# Reading a minibinder interface, mutation by mutation

The target is a DUF1694 domain-containing protein from Floricoccus, possibly just one domain of it, and the binder is a 94-residue minibinder. Every structure and change in binding described here is computed, not measured.

Target sequence: METNLKNRIDMAANGEHRFNPDEQRKYLNTFRERVILIITYDDCMKKEVLSSFDKILEDIQSKYDDITVKINGTLPDDISMAYVKKAKDHNAAVTIVAEPWESTVFGIIIHSSKAVNIEHCDIYDQYKDILTTRETIKKKKESLWKKIFG

Starting design: GPFTRVSLTFQKVDGKQRFRVTVERDLDALVAFEVRLTIGDSSSSRRVDDSDIDPDETEQSLDWTLADFPGLADVDDDAFIVPRIRFLPPRRRR

A model of the two together, with the target as the first chain:
């Protein structure tokens, strides 16, 4: 394990490194350039988001390698466990960030191990059509959701 | 707490379920600490003593597999398992 302080000194001396720790902390300890999808804390609570997550994760996995799902550890346990299970069922790596930065508004981040440089990462920007087509299924899933989590 | 970052990562490595706890300490971080993972009634702990801490390193990772938990060595590595994390209090100085 390389020393964090020594790496910071070497980086500052060379003047070539990213020095925005608030940005990385905002993105659940993820370099911004590696982020593929963002789901805000509040959006993680929405039933249409949870119900669409499987299809969205499958689509991302068809386009990118080495997918990790990072989950804000302050999400309600039943919500976070549902996302953990879905990510594991799809064989994605899962990381729970137990003490996230206080100022983050993000609940879930899906990222690659490589820079992907995606400009518009919010789930409603990338998957608007899937989410809006779910209104009828949302009512049916709400009933099933109550049985599963109620 | 005394740590600026705490995360729990689930990954299957060579067919084995790995649980990795990663901590990053504050500049004034505790010199020694202990982490306990619990799965149901089974627990396993890792301790980092003063002699094991490199003062130039702020990040530590601790790894477990199911074999580290009493009675869970033969559990399917594909089973859905989410351990609970607890940091145990540092030893008090006398």
């Amino acid at each position: 394990m390389e020393t964090n302080l020594k790496n910071r000194i070497d980086m500052a001396a060379n003047g070539e490194h990213r020095f925005n720790p608030d940005e990385q902390r905002k993105y659940l300890n993820t370099f911004r350039e590696r982020v593929i999808l963002i789901i805000t804390y509040d959006d993680c609570m929405k039933k249409e988001v949870l119900s669409s997550f499987d299809k969205i994760l499958e689509d991302i996995q068809s386009k990118y390698d080495d997918i990790t799902v990072k989950i804000n550890g302050t999400l309600p346990d039943d919500i976070s466990m549902a996302y953990v299970k879905k990510a594991k069922d799809h064989n994605a790596a899962v990381t729970i960030v137990a003490e996230p930065w206080e100022s983050t508004v993000f609940g879930i981040i899906i990222h690659s191990s490589k820079a992907v440089n995606i400009e518009h990462c919010d789930i409603y920007d990338q998957y608007k059509d899937i989410l809006t087509t779910r209104e009828t299924i949302k009512k049916k899933k709400e009933s099933l959701w109550k049985k599963i989590f109620g | 707490g005394p740590f600026t970052r705490v995360s729990l990562t689930f990954q299957k490595v060579d067919g084995k379920q790995r649980f990795r706890v990663t901590v990053e300490r504050d500049l004034d971080a505790l010199v020694a600490f202990e982490v306990r993972l619990t799965i149901g009634d089974s627990s396993s702990s890792r301790r980092v003593d003063d002699s094991d801490i490199d003062p130039d390193e702020t990040e530590q990772s601790l790894d477990w597999t199911l074999a580290d938990f009493p009675g869970l060595a033969d559990v399917d590595d594909d089973a859905f398992i989410v351990p609970r994390i607890r940091f145990l209090p540092p030893r008090r100085r006398r």

The binder's first strand initially runs alongside a target strand, with Val6, Leu8 and Phe10 making backbone hydrogen bonds to target Ala98, Ile96 and Val94, respectively. Binder Arg5 and Thr9 hydrogen-bond to target Asn29 and Thr95. Binder Phe80, Ile81 and Val82 meet the target helix bearing Met81, Val84, Lys85 and Lys88.

Each variant is built from and compared with the template, meaning the best design so far. Mutations always refer to the binder.

## S7E and F10Y

Problem: True or false: compared with the starting design, S7E with F10Y changes predicted binding very little.

Solution: False; predicted binding improves. In the first strand, Ser7 only grazes the target, whereas the longer, acidic Glu7 hydrogen-bonds to target Asn29, forms a salt bridge with Lys70 and lies against Thr95 and Val97. Tyr10 keeps the backbone bond to target Val94, but its ring rests on Lys88 instead of Val94 and Ile96. The binder also repositions, and neither mutation can take sole credit. This variant becomes the template.

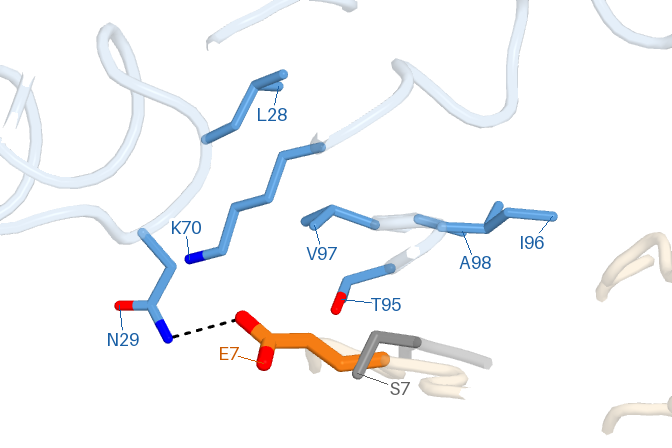
S7E near target Asn29, Lys70, Thr95 and Val97, with the old side chain gray, the new one orange and target residues blue. Throughout, dashed lines are the polar contacts of just the one model drawn; the description keeps to bonds found in a majority of the models.

## I81L

Problem: Does I81L improve the binder's predicted affinity?

Solution: No, predicted affinity is about steady. Ile81, in the sixth strand, hydrogen-bonds through its backbone to target Lys88, while Leu81 has no lasting target contact. That bond seems to contribute little. The template is unchanged.

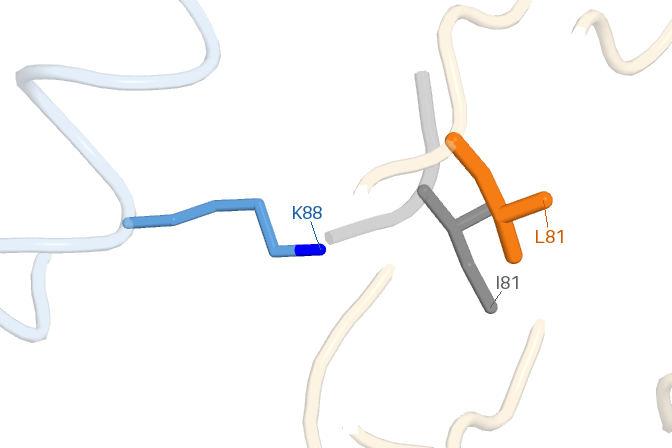
I81L beside target Lys88.

## E7S and I85V

Problem: Do E7S and I85V together leave predicted binding unchanged?

Solution: No, predicted binding goes down. Returning to serine gives up the bonds to target Asn29 and Lys70 and loosens the fit against Thr95 and Val97. In the sixth strand, the shorter Val85 still reaches target Ala98 but no longer Ile96. Either loss could matter, though the result agrees with glutamate being useful at position 7. Both mutations are dropped.

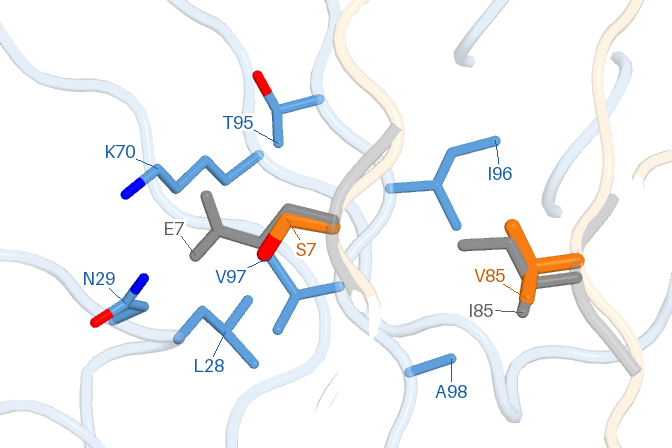
E7S and I85V, shown with target residues including Asn29, Lys70, Ile96 and Ala98.

## L8K and I81V

Problem: Would the variant with L8K and I81V outcompete the template?

Solution: No, it is predicted to lose badly. The template's Leu8 and Ile81 make backbone hydrogen bonds to target Ile96 and Lys88, but the variant cannot be placed reliably, so its contacts are unknown. Charged lysine may disrupt hydrophobic packing around the pairing strand, although I81V could contribute. The template stays.

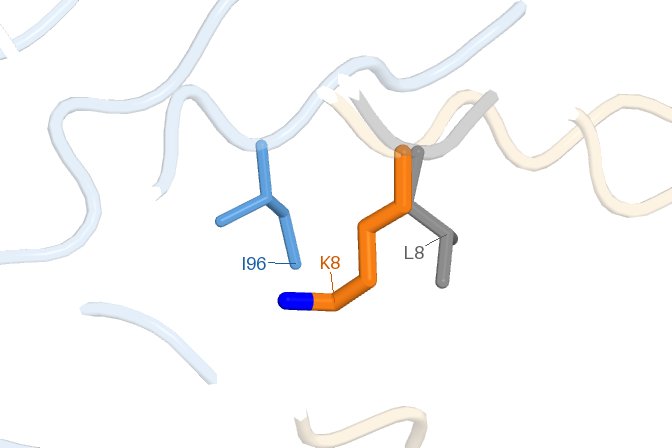
L8K beside target Ile96.

## R5N and L8M

Problem: Would R5N with L8M be a step backward?

Solution: Yes, predicted binding worsens greatly. Despite lying near the like-charged target Arg25, binder Arg5 touches Asn29 and Val97 and forms a salt bridge with Glu99. Short, neutral Asn5 retains only the contact and hydrogen bond with Asn29. Met8 preserves the backbone bond to target Ile96, while binder Thr4 and Phe87 leave target Pro100. Lost reach and charge at position 5 are plausible causes, but L8M cannot be excluded. Neither is kept.

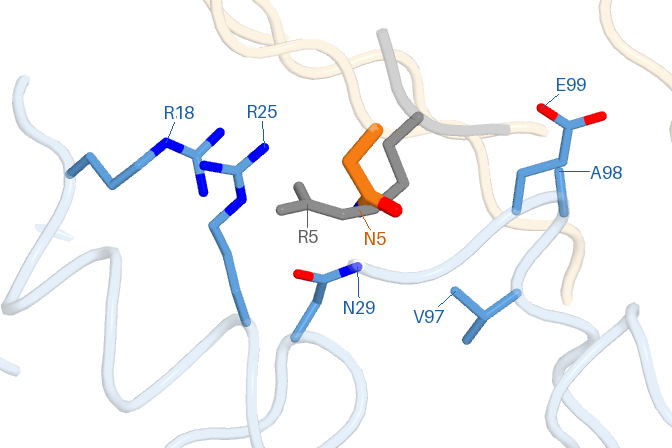
R5N near target Arg25, Asn29, Val97 and Glu99.

## D14G

Problem: True or false: compared with the template, D14G changes predicted binding very little.

Solution: False; predicted binding improves. Neither Asp14 nor Gly14, in a binder loop, has a persistent target contact, so local contacts do not explain the gain. Glycine may let the loop bend more comfortably.

The binder settles differently. Its Phe3 moves from target Arg25 to Trp145 and Phe149, in a helix near the target's C-terminus, and Val6 also meets Trp145. Binder Thr4 leaves target Pro100, and Arg5 loses its hydrogen bond to Asn29. The new hydrophobic contacts may outweigh these losses. This variant becomes the template.

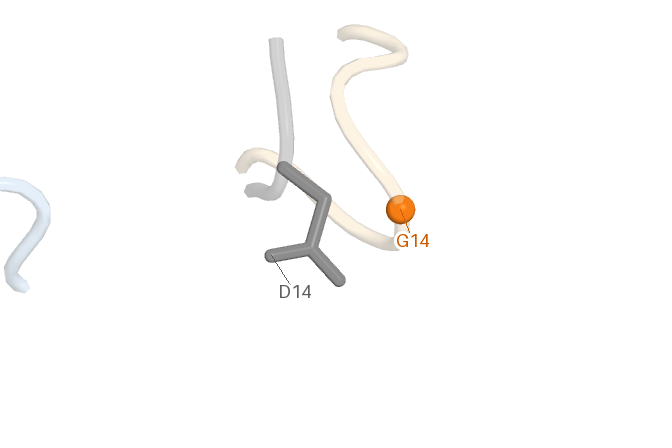
D14G with the old binder overlaid on the new pose, and no target residue near enough to draw.

## T9I

Problem: Does T9I improve the binder's predicted affinity?

Solution: No, predicted affinity drops sharply. Thr9, in the first strand, hydrogen-bonds to target Thr95. Isoleucine is similarly branched but lacks the hydroxyl, and it only brushes Val94 and Thr95. The binder slips, taking Phe3 and Val6 off target Trp145. The hydroxyl probably helps hold the strand in position, and Thr9 stays.

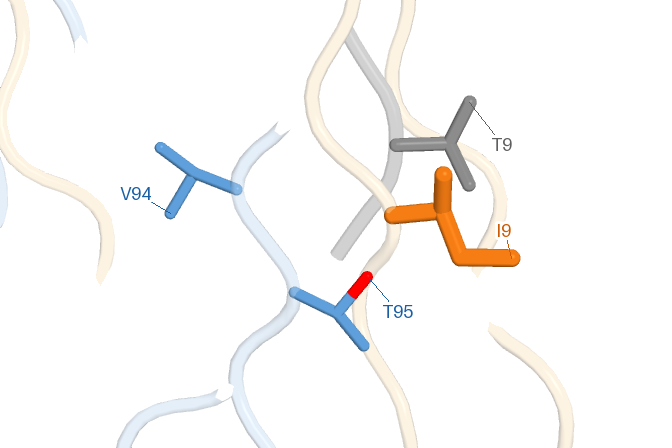
T9I near target Val94 and Thr95, with the old binder overlaid on the new pose.

## E7Q and F80Y

Problem: Do E7Q and F80Y together leave predicted binding unchanged?

Solution: No, predicted binding goes far down. In this template, Glu7 hydrogen-bonds to target Asn29 and touches Thr95 and Val97, while loop residue Phe80 nestles against target Asp77, Ser80, Met81 and Ile96. The mutations remove a charge and add a hydroxyl to a ring in partly hydrophobic surroundings. No dependable complex emerges to show which matters, and both are discarded.

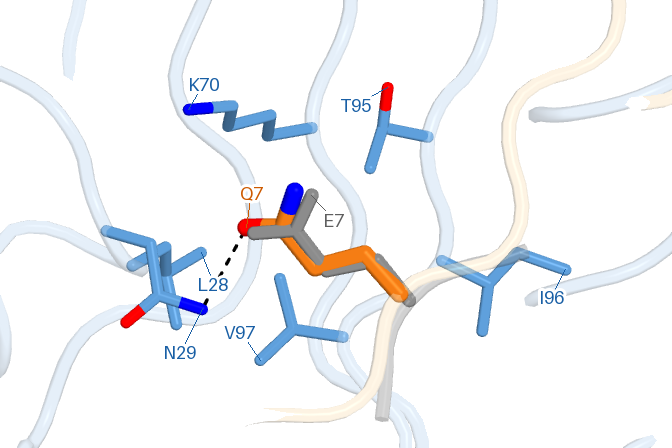
E7Q near target Asn29, Lys70, Thr95 and Val97.

## F3Y and D78L

Problem: Would the variant with F3Y and D78L outcompete the template?

Solution: No, it would be expected to lose. Both positions lie in loops. Phe3 rests on target Trp145 and Phe149, but Tyr3 lies against Ile9, Ala13, Glu99 and Pro100 and hydrogen-bonds to Asp10. As the binder moves, its Val6 loses target Trp145, Ile148 and Phe149. Binder Asp78 only skims target Met81 and Lys85, and Leu78 makes no lasting contact. The hydroxyl may favor a less useful site, though its effect is not isolated. The template stays.

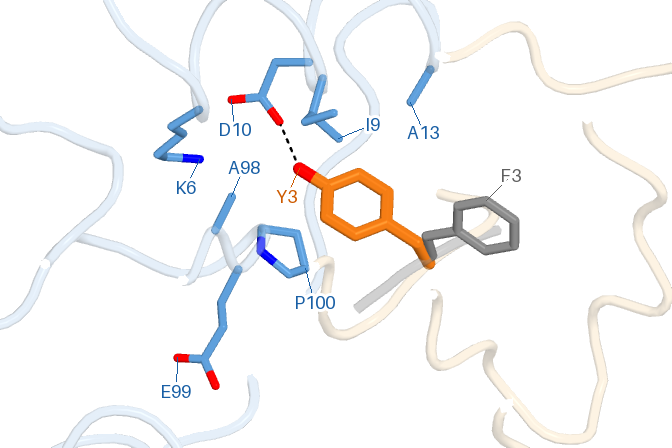
F3Y near target Ile9, Asp10, Ala13, Glu99 and Pro100, with the old binder overlaid on the new pose.

## T4V

Problem: Would T4V be a step backward?

Solution: Yes, predicted binding worsens greatly. Early in the first strand, Thr4 touches target Trp101 and makes a backbone hydrogen bond to Arg25. Val4 loses both and merely grazes Asn29, while binder Phe3 leaves target Trp145 and Phe149. Because valine nearly matches threonine in shape, the hydroxyl probably matters, perhaps by steadying the backbone. Thr4 is retained.

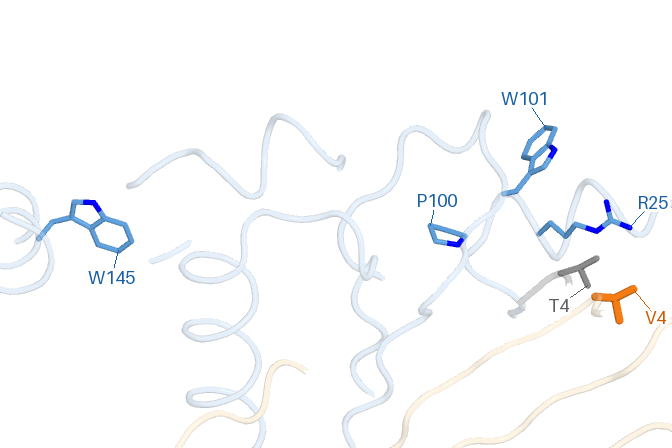
T4V near target Arg25, Pro100, Trp101 and Trp145.

## L8K and F87K

Problem: True or false: compared with the template, L8K with F87K changes predicted binding very little.

Solution: False; predicted binding deteriorates severely. Leu8 pairs with target Ile96, and Phe87, in the sixth strand, leans on target Phe149. With charges replacing both hydrophobic side chains, no trustworthy arrangement is found. L8K again accompanies a large loss, which casts suspicion on it without isolating it. Neither mutation is kept.

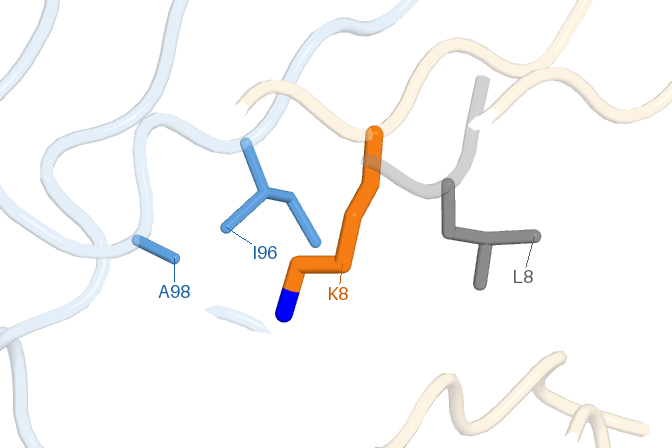
L8K near target Ile96 and Ala98.

## F80R

Problem: Does F80R improve the binder's predicted affinity?

Solution: No, predicted affinity falls steeply. Arginine might seem a good partner for target Asp77, yet Arg80 only brushes that residue and Met81, losing the ring's contacts with Ser80 and Ile96. The binder moves, and its Phe3 leaves target Trp145 and Phe149. This site appears to prefer a flat, nonpolar side chain, so Phe80 stays.

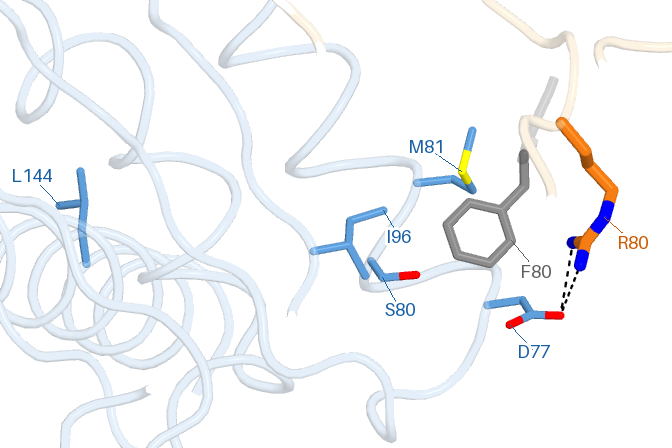
F80R near target Asp77, Ser80, Met81, Ile96 and Leu144.

## T4M and I85V

Problem: Do T4M and I85V together leave predicted binding unchanged?

Solution: No, predicted binding declines sharply. Met4 loses threonine's contact with target Trp101 and its backbone bond to Arg25. In this template, Ile85 makes a backbone hydrogen bond to target Ile148 and fits against Ile148 and Phe149; Val85 touches Ala98 instead. The binder's Phe3 also comes off that helix. The result echoes both T4V and the earlier variant containing I85V, so either mutation could be responsible. Both are dropped.

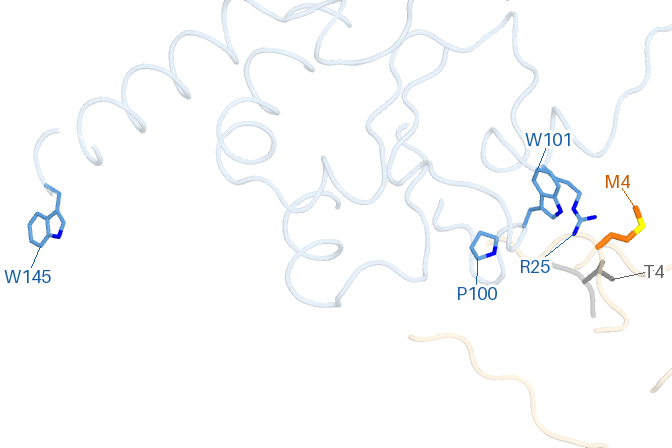
T4M near target Arg25, Pro100, Trp101 and Trp145.

## V82L and F87I

Problem: Would the variant with V82L and F87I outcompete the template?

Solution: No, it is expected to lose by a wide margin. In the sixth strand, Val82 sits against target Leu144, Lys147 and Ile148, and Phe87 against Phe149. The binder shifts so that Leu82 meets target Met81, Ile87 has no lasting partner and Phe3 leaves Trp145 and Phe149. Both replacements are hydrophobic, which suggests that shape matters too. The template stays.

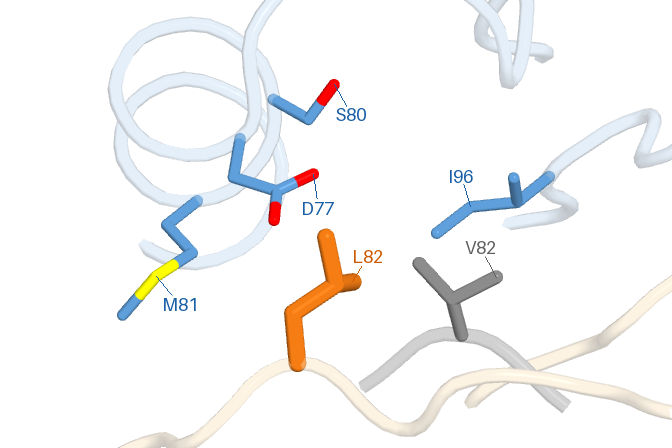
V82L near target Asp77, Ser80, Met81 and Ile96, with the old binder overlaid on the new pose.

## E24P

Problem: Would E24P be a step backward?

Solution: Yes, predicted binding becomes much worse. Glu24, in the second strand, forms a salt bridge with target Arg25, whereas Pro24 has no persistent target contact. Proline also lacks the backbone NH used in strand pairing, so the cause could be lost charge, a distorted sheet or both. The binder shifts, and its Phe3 and Val6 leave target Trp145. Glu24 is retained.

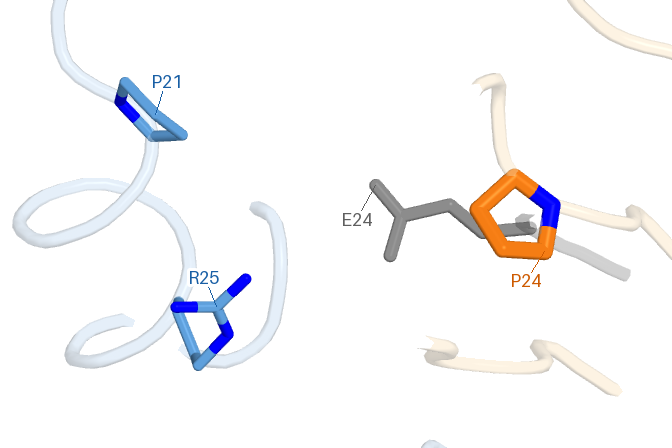
E24P near target Pro21 and Arg25.

## Y10I and V82R

Problem: True or false: compared with the template, Y10I with V82R changes predicted binding very little.

Solution: False; predicted binding improves. Ile10 gives up tyrosine's contact with target Val84 but still touches Lys88 and Val94 and keeps the backbone bond to Val94. Arg82 gives up valine's contacts with target Leu144 and Ile148 and gains a salt bridge with Asp77, while remaining against the like-charged Lys147. The bridge may drive the gain, but strand-favoring isoleucine could also help. This variant becomes the template.

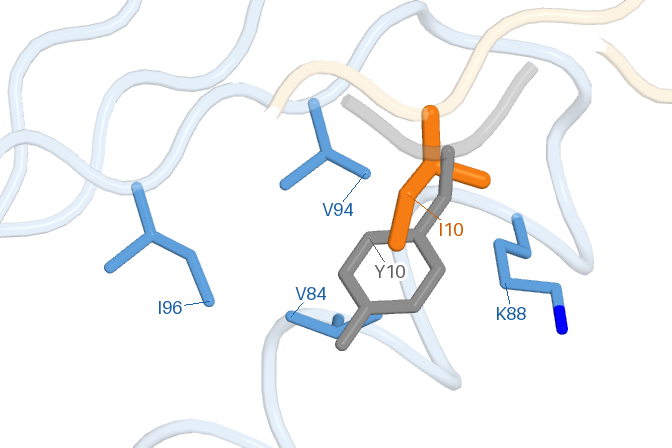
Y10I near target Val84, Lys88, Val94 and Ile96.

## I10A and Q11E

Problem: Does I10A with Q11E improve the binder's predicted affinity?

Solution: No, predicted affinity drops a long way. In the template's first strand, Ile10 lies against target Lys88 and Val94, and Gln11 against Ala93. Alanine removes most of a hydrophobic side chain, and glutamate adds a charge beside a nonpolar residue. Either might loosen the strand, but the modelled complex is too uncertain to tell. Neither is kept.

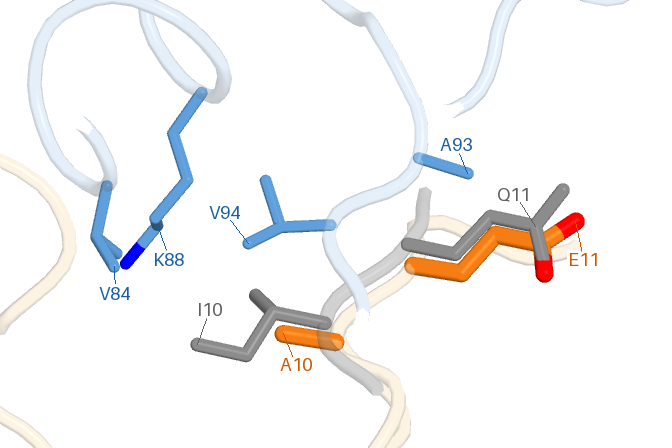
I10A and Q11E near target Val84, Lys88, Ala93 and Val94.

## What this target wants

The best design overall is the Y10I and V82R variant, which also carries S7E and D14G. It is predicted to bind far better than the starting design, and its interface is modelled with confidence.

Final design: GPFTRVELTIQKVGGKQRFRVTVERDLDALVAFEVRLTIGDSSSSRRVDDSDIDPDETEQSLDWTLADFPGLADVDDDAFIRPRIRFLPPRRRR

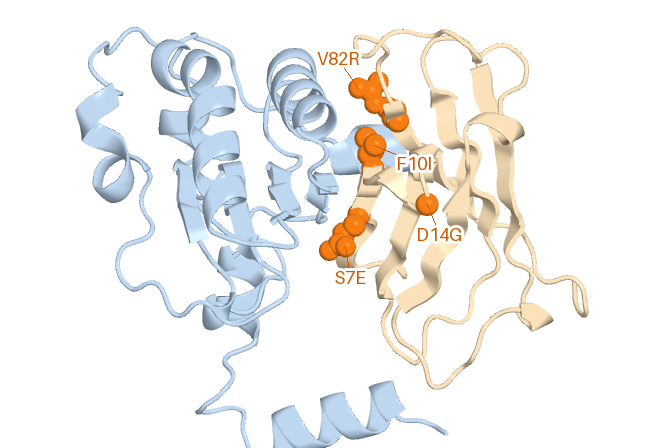
The final complex, with the target pale blue, the binder pale orange and side chains that differ from the start as orange spheres.

The predictions favor a binder strand whose positions 6, 8 and 10 pair with the backbone of target Ala98, Ile96 and Val94. Leucine at 8 and a substantial hydrophobic side chain at 10 appear suitable. Between these, long, acidic Glu7 and hydroxyl-bearing Thr9 hydrogen-bond to target Asn29 and Thr95, while Arg5 reaches Val97 and Glu99.

They also favor hydrophobic cover over target Trp145, Ile148 and Phe149, supplied by binder Phe3, Val6, Pro83, Ile85 and Phe87. Many weaker variants lose contact there, and a salt bridge from binder Glu7 to target Lys70 does not rescue those that regain it. Near target Asp77, the preferred arrangement is an aromatic ring at binder position 80 and arginine at 82. Glycine at 14 seems to help indirectly.

The clearest things to avoid, each predicted to be costly on its own, are replacing Thr4 or Thr9 with a branched nonpolar residue, putting arginine at 80 and putting proline at 24. Lysine at 8 or 87, shorter side chains at 5, 7 or 85, and alanine at 10 also look unfavorable, though that evidence comes only from paired mutations.